Editing a nanobody against a glutaredoxin family protein

The target is a glutaredoxin family protein from a Poribacteria bacterium. The site spans a glutamate-rich helix, neighbouring strands that carry hydrophobic side chains, and an exposed strand edge.

Target sequence: MVQQEVIIYTKRGDISSELLKKRFNREGVKYKEFDVSTDAEARKEMLELSGGQDIVPVVVMGERVLVGLESGR

The binder is a 126-residue nanobody, which starts as: QVQLVESGGGPVEAGGSLRLSCAASGRTDSIKLMAWFRQAPGKEREFLSVLLMRRGLASIADSVKGRFTMSRDPAKITVYLQMNGLKPEDTAVYYCAAIRGSVSNYLSIVEDYDDWGQGTQVTVSS

Co-folded model of the target and the binder:
């Protein structure tokens, strides 16, 4: 399991998560998605990255961690 | 209360490869992220890569993408930096670091890392 692409944490039904994925797909960005509504370990990881903020999407890209609306850009 | 020990550095010819290891001990269950940095003489520490310890996922800095990869041994708290296509400008002390506390929006912020290894020298000759 070696992933060198963008890592995203999303929730099913979350509008910001869906808009992010639409943009990434349109722009050809390769990403690996973790649905925190069904994956408890992914949710814990998301919370560690967000400083405890229970907000999606969370994106890890290179050296950056983008949280919430900021990640949707 | 976490100790990090790097190994695997040394001299290497340009175009060659090295694999660095960082073994963690102590309260390793508290580690959220492990990262590799490097520091060339007279320069600031440069972020290279991070591994998200819970799921073993890695994110690599653009400057070394395609040449460097980060991984871990699933059986123990050891992370690796595989370096291919080495160039003289890769000459530096390579550091392993860990975050146990808060993660910020930039994984390259040196002050966010709670634990650091002593570093291992990589010297790339032409």
């Amino acid at each position: 399991m070696v992933q060198q692409e963008v890592i995203i944490y999303t929730k099913r039904g979350d509008i910001s998560s869906e808009l992010l994925k639409k943009r990434f797909n349109r722009e050809g960005v390769k990403y690996k998605e973790f649905d925190v509504s069904t994956d408890a370990e992914a949710r814990k990881e998301m919370l560690e990255l967000s400083g405890g903020q229970d907000i999606v999407p969370v994106v890890v890209m290179g050296e950056r961690v983008l949280v919430g609306l900021e990640s949707g850009r | 209360q976490v100790q990090l020990v790097e190994s695997g550095g040394g001299p290497v010819e340009a175009g060659g490869s090295l694999r660095l290891s960082c073994a963690a001990s102590g309260r390793t269950d508290s580690i959220k992220l492990m990262a590799w940095f490097r520091q060339a003489p007279g320069k600031e520490r440069e972020f290279l890569s991070v591994l998200l310890m819970r799921r073993g996922l890695a994110s690599i800095a653009d400057s070394v993408k395609g040449r460097f990869t980060m991984s871990r041994d699933p059986a123990k708290i050891t992370v690796y930096l595989q370096m291919n296509g080495l160039k003289p400008e890769d000459t530096a002390v390579y550091y392993c670091a860990a975050i146990r506390g808060s993660v910020s929006n930039y994984l390259s912020i040196v002050e966010d890392y709670d634990d650091w290894g002593q570093g291992t020298q990589v010297t790339v000759s032409s």

All structures and effects on binding described here are computed with a model, not measured. Numbering runs sequentially along each chain and follows no antibody scheme.

At the start, the binder's CDR2 loop lies against the target helix around E45, while CDR3 forms backbone hydrogen bonds with target E63 and V65. Each round edits binder residues in the best design so far, called the parent.

Round 1 tries R54E+S59A in CDR2. R54 forms salt bridges with target E41 and E48 and lies against K44 and E45, while S59 hydrogen-bonds to the backbone of target G62. The variant scores far below the parent, and the model cannot place it reliably. An acid among glutamates probably meets repulsion, though losing the serine hydroxyl may also matter.

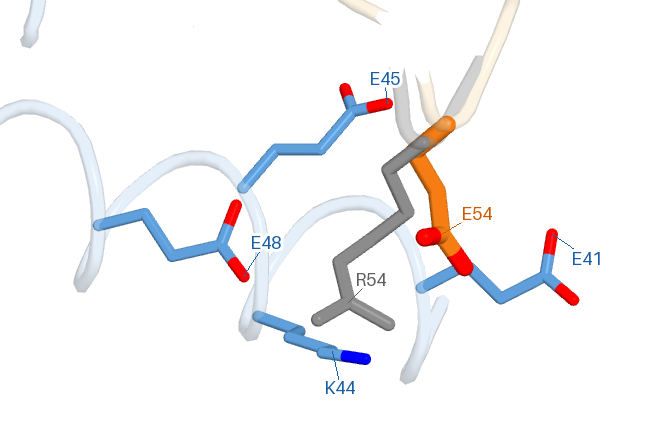
R54E near target E41, K44, E45 and E48, with the old side chain gray, the new one orange and target residues blue. Throughout, dashed lines are the polar contacts of just the one model drawn; the text follows the consensus of the predictions, so the two can differ.

Round 2 makes the single edit L52D, at a CDR2 leucine resting against target E45 and L49. This is predicted to impair binding severely, leaving no dependable pose. Aspartate likely removes a hydrophobic contact while bringing negative charge up to E45.

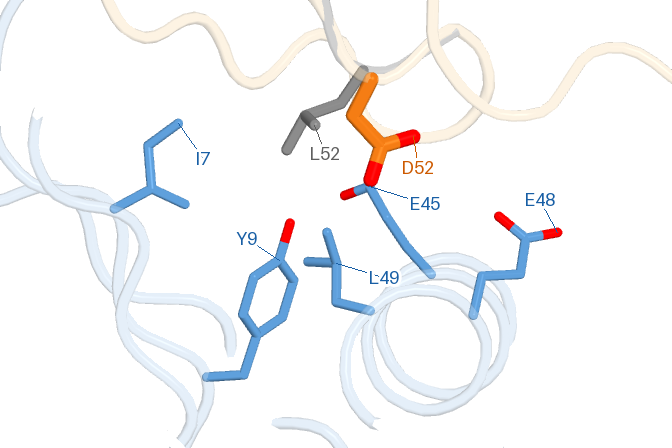
L52D with target I7, Y9, E45, E48 and L49.

Round 3 combines L33V+R54Y+A58W. L33 in CDR1 has no consistent target contact, R54 pairs with target E41 and E48, and A58 in CDR2 grazes target Q3, Q4 and I7. The set is predicted to diminish binding sharply, and no clear complex emerges. Lost salt bridges or the bulk of the new rings could be responsible.

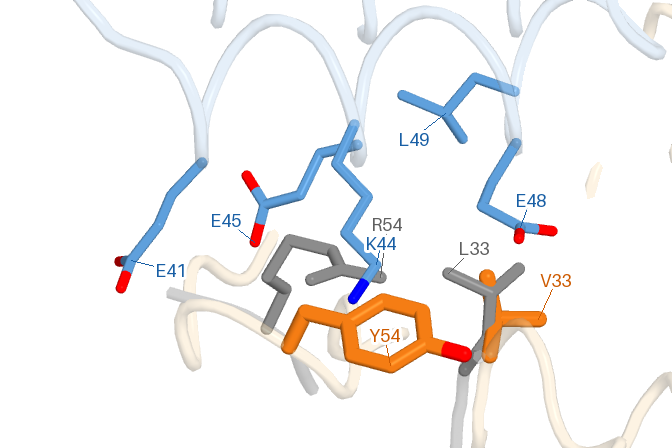
R54Y and L33V with target E41, K44, E45, E48 and L49.

Round 4 tests R54I alone, replacing the arginine that bridges to target E41 and E48 but also sits near the positive K44. The edit is predicted to improve binding, and the variant becomes the parent. I54 lies against target E41, K44 and E45. The salt bridges appear dispensable here, perhaps because isoleucine covers the carbon stems of these side chains without repelling K44.

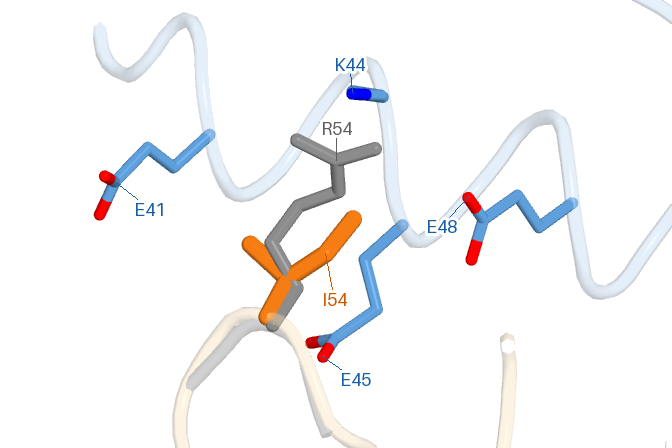
R54I with target E41, K44, E45 and E48.

Round 5 introduces L52E at the leucine touching target E45 and L49. It scores far below the parent, with no reliable placement. Glutamate's extra length does no better than aspartate, which suggests that this partly hydrophobic spot rejects negative charge.

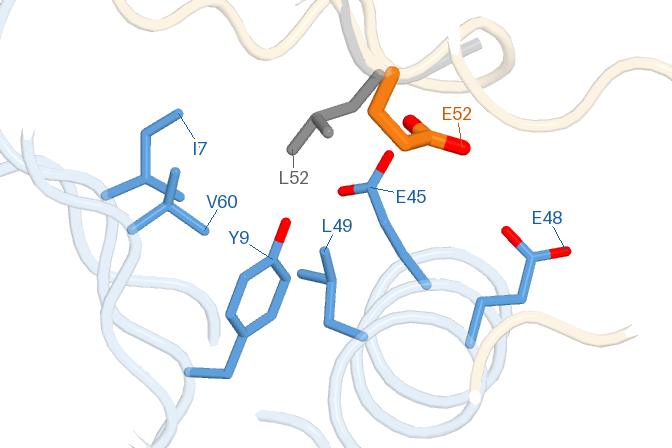
L52E with target I7, Y9, E45, L49 and V60.

Round 6 applies K32R+L57P+S102L, one edit in each CDR. K32 touches target E48, L57 sits against target I7 and F34, and S102 has no stable partner. Predicted binding is essentially unchanged, so the parent stays. R32 and P57 keep the same partners, and L102 finds none. Added contacts from binder I54 to target E45 and from binder R55 to target D39 bring no evident net benefit.

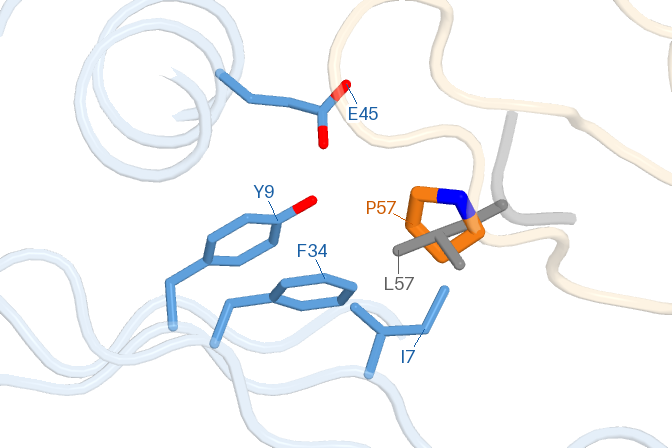
L57P with target I7, Y9, F34 and E45.

Round 7 tries L52D+I54V+S108F. L52 meets target E45 and L49, I54 meets E41, K44 and E45, and S108 in CDR3 hydrogen-bonds to target E63. Together the edits are predicted to impair binding greatly, and the pose becomes uncertain. L52D was similarly damaging alone, so little can be learned about its companions.

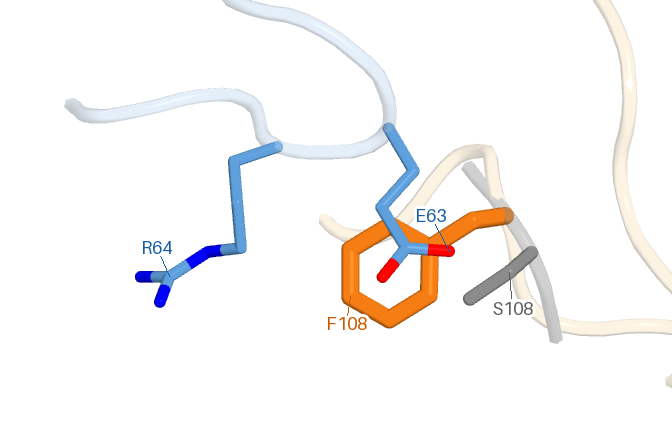
S108F with target E63 and R64.

Round 8 edits CDR3 with V103I+N105R. V103 touches target E48 and L49, and N105 hydrogen-bonds to the backbone of target V65. The pair is predicted to boost binding and is carried forward. I103 keeps the same neighbours. R105 retains the backbone pairing with V65, lies along target V67 and forms a salt bridge with target E70. Arginine's reach plausibly explains the gain, although this round does not separate the edits.

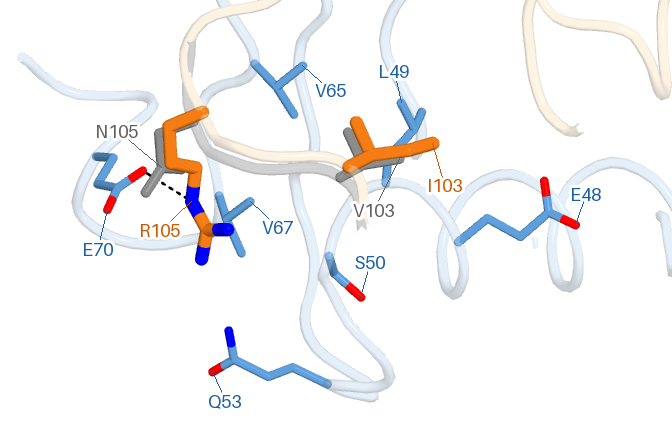
N105R and V103I with target E48, L49, V65, V67 and E70.

Round 9 brings I54D+L57F+S104Y. I54 contacts target E41, K44 and E45, L57 contacts I7 and F34, and S104 in CDR3 brushes target V65. The result scores far below the parent and has no trustworthy pose. Aspartate facing the acidic helix is a likely cause, but either aromatic ring could also crowd the interface.

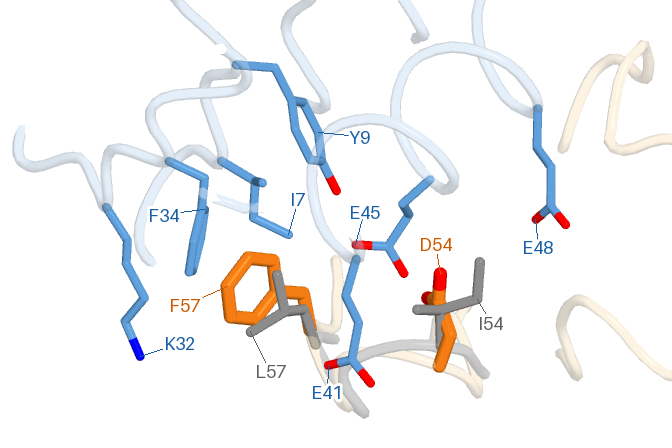
L57F and I54D with target I7, F34, E41, E45 and E48.

Round 10 pairs L52H+I54K. Both old residues lie on the target helix, L52 at E45 and L49, and I54 at E41, K44 and E45. The edits are predicted to diminish binding strongly, with no settled arrangement of the chains. Lysine might seem suited to an acidic surface, but it could repel K44, and polar histidine may be a poor substitute for leucine.

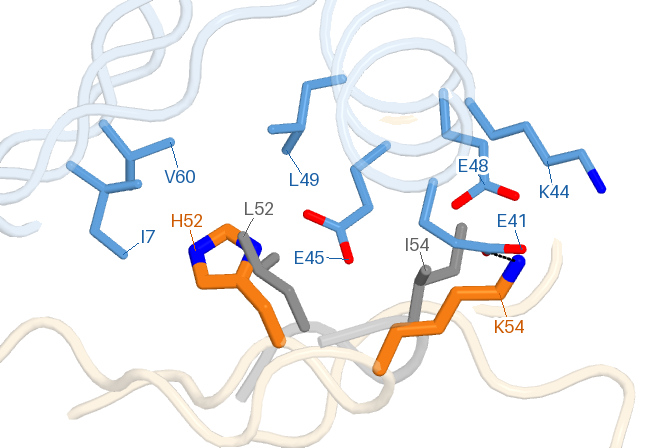
I54K and L52H with target E41, K44, E45, E48 and L49.

Round 11 makes I54R+L57A+Y106T. I54 rests on target E41, K44 and E45, L57 on I7 and F34, and Y106 in CDR3 on target R64. This combination scores far above the parent and replaces it.

The restored R54 regains its salt bridges with target E41 and E48, and it and binder M53 make backbone hydrogen bonds to target E45. A57 still touches I7 and F34, while T106 only skims target E63. Binder F47 gains contact with target G62, and binder R55 with target D39. Smaller side chains at 57 and 106 may let the loops settle closer. Since isoleucine outscored arginine in round 4, the preference at 54 may depend on its surroundings, and no single edit can take the credit.

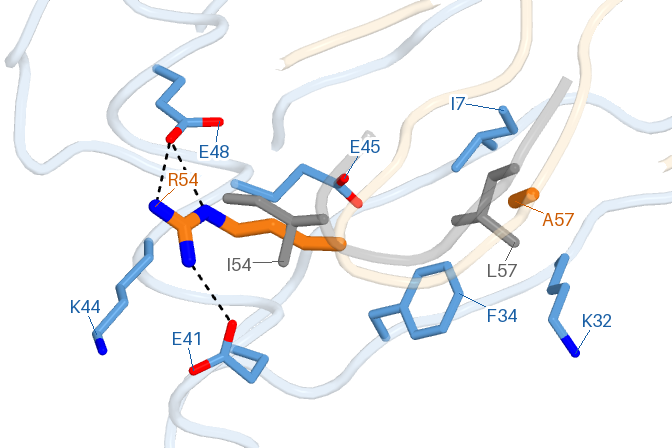
I54R and L57A with target I7, F34, E41, K44, E45 and E48.

Round 12 tests S59R+R105K+S108T. S59 bonds to the backbone of target G62, R105 now engages target Q53 as well as V65, V67 and E70, and S108 touches target E63. The edits are predicted to impair binding heavily, and no firm pose results. Arginine may be too large at 59, though the conservative changes could contribute too.

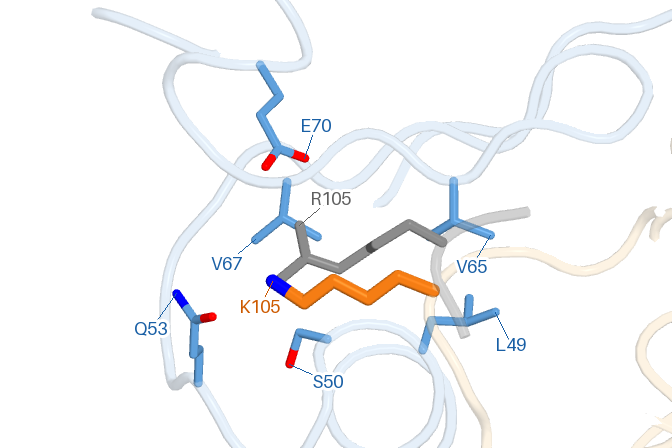
R105K with target Q53, V65, V67 and E70.

Round 13 tries L52F+A58L. In this parent L52 nestles among target I7, Y9, E45 and L49, while A58 just reaches I7. The variant scores below the parent. F52 keeps E45 and L49 and adds target V60 but loses I7 and Y9, and L58 makes only glancing contacts. Binder F47, M53 and R105 lose their respective links to target G62, E45 and Q53, suggesting that the added bulk shifts the binder.

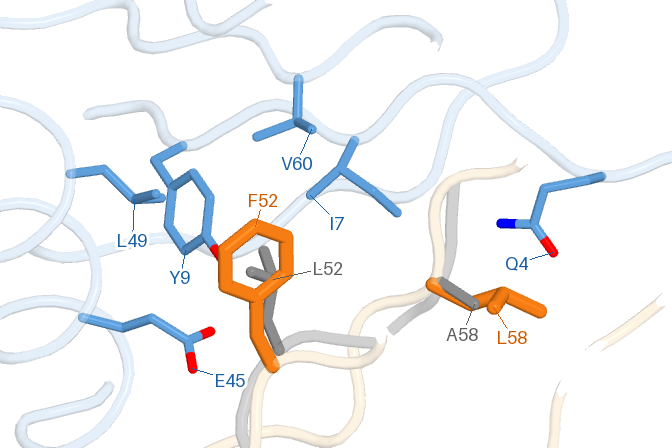
L52F and A58L with target Q4, I7, Y9, E45, L49 and V60.

Round 14 combines R55Q+S104P+L107G. R55 lies across target F34 and the helix and forms a salt bridge with D39. S104 grazes target V65, and L107 touches E63 and V65 while pairing with the E63 backbone. The set is predicted to diminish binding greatly, and the model finds no convincing complex. Glutamine gives up the charge, and proline and glycine may unsettle CDR3 along the strand edge.

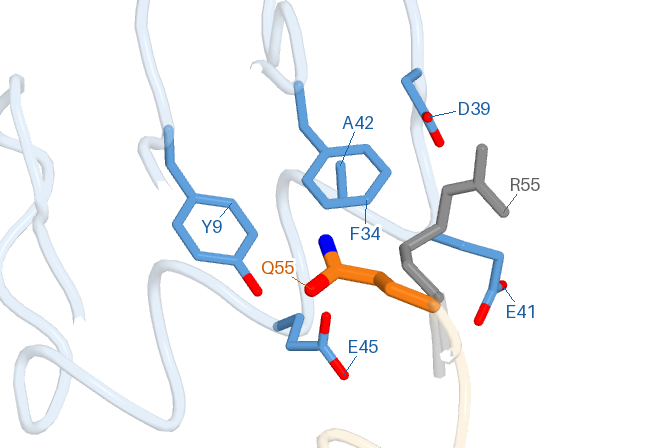
R55Q with target F34, D39, E41, A42 and E45.

Round 15 applies L52H+S104L+S108L. L52 contacts target I7, Y9, E45 and L49, S104 lightly meets V65, and S108 lies against E63. The design scores far below the parent and cannot be placed with confidence. Histidine at 52, shared with round 10, is a suspect, but neither round isolates it.

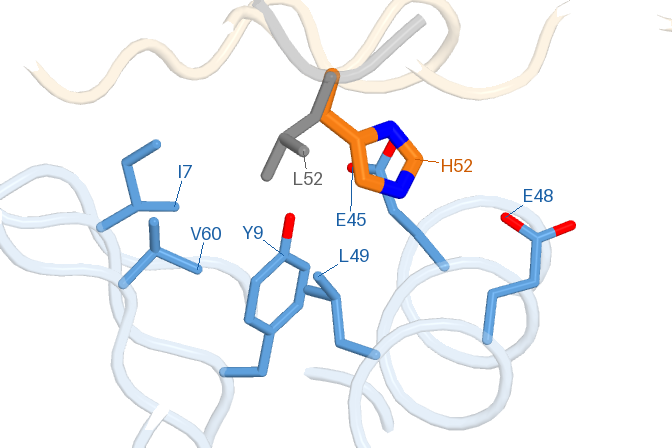
L52H with target I7, Y9, E45 and L49.

Round 16 introduces V50G+S104F+S108N. V50 in CDR2 is in marginal contact with target V60 and G62, as S104 is with V65, and S108 touches target E63. These edits are predicted to impair binding. N108 still meets E63, but G50 and F104 have no lasting partners. Binder F47, I103 and R105 lose contact with target G62, E48 and Q53 respectively, perhaps because the loops sit differently.

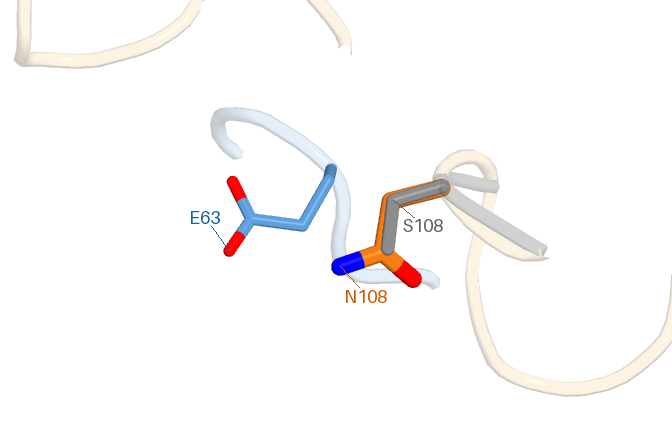
S108N with target E63.

Round 17 makes I103V, a reversion at the residue lying against target E48 and L49. It scores about level with the parent, which is kept. V103 touches those residues only faintly, and binder F47 loses target G62. The extra methyl group seems to matter little here, pointing to N105R as the likelier source of the gain in round 8.

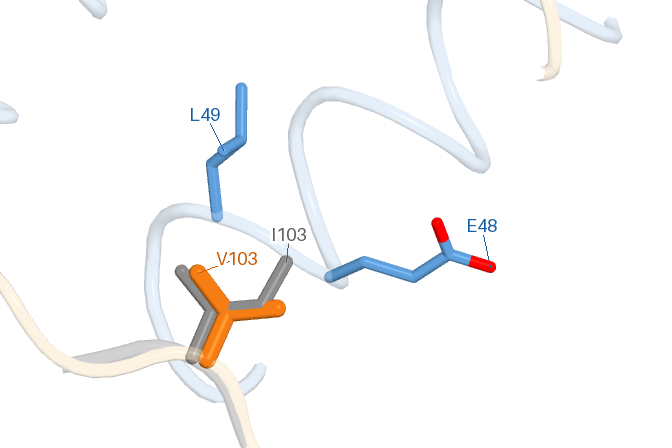
I103V with target E48 and L49.

Round 18 tests S59K, at the serine hydrogen-bonded to the backbone of target G62. This edit alone is predicted to diminish binding severely, with no reliable pose. Although target E5 and E63 are nearby, a long positive side chain apparently cannot replace a short hydroxyl fitted close to the backbone.

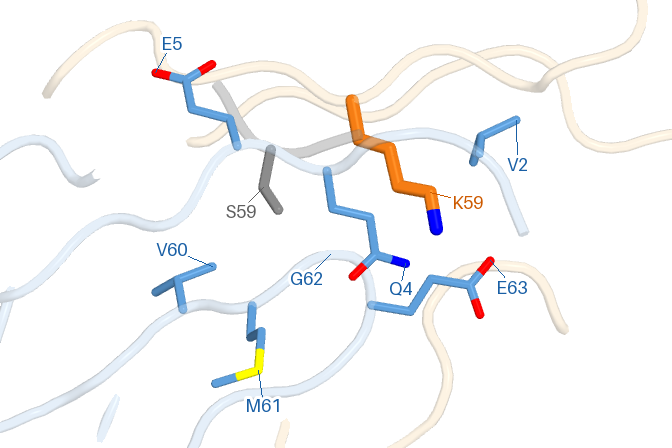
S59K with target Q4, E5, M61, G62 and E63.

The best design overall is the one from round 11, which scores far above the start and has a confidently modelled interface. It carries L57A+V103I+N105R+Y106T, with position 54 back at its original arginine.

Final sequence: QVQLVESGGGPVEAGGSLRLSCAASGRTDSIKLMAWFRQAPGKEREFLSVLLMRRGAASIADSVKGRFTMSRDPAKITVYLQMNGLKPEDTAVYYCAAIRGSISRTLSIVEDYDDWGQGTQVTVSS

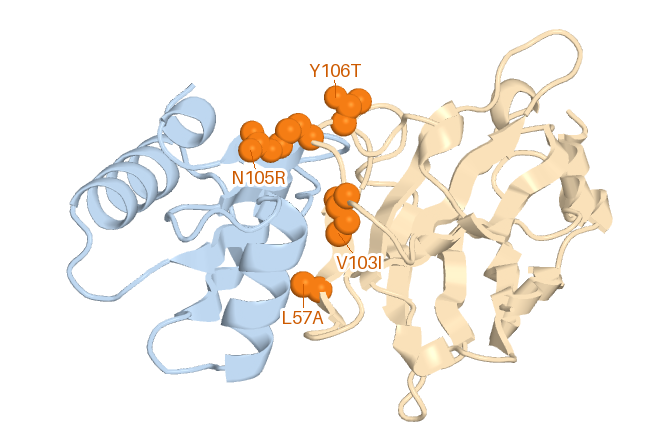
The final complex, with the target pale blue, the binder pale orange and side chains that differ from the start as orange spheres.

The predictions favor a binder whose CDR2 combines hydrophobic fit with positive charge. Leucine at 52 suits the patch formed by target I7, Y9 and L49, and serine at 59 suits the backbone at target G62. In the best design, arginines at 54 and 55 meet target E41, E48 and D39, although isoleucine also serves at 54 in earlier parents.

In CDR3, they favor backbone pairing from positions 105 and 107 to target V65 and E63, with arginine at 105 reaching target E70. Valine and isoleucine both fit at 103. Small residues at 57 and 106 are favored in combination with R54, their separate contributions being unknown.

The clearest things to avoid are an acid at 52 and lysine at 59, each predicted to be very damaging alone. Evidence from combined edits also argues, less firmly, against acids at 54, rings at 52, bulky residues at 58, 59, 104 or 108, and removing the side chains of R55 and L107.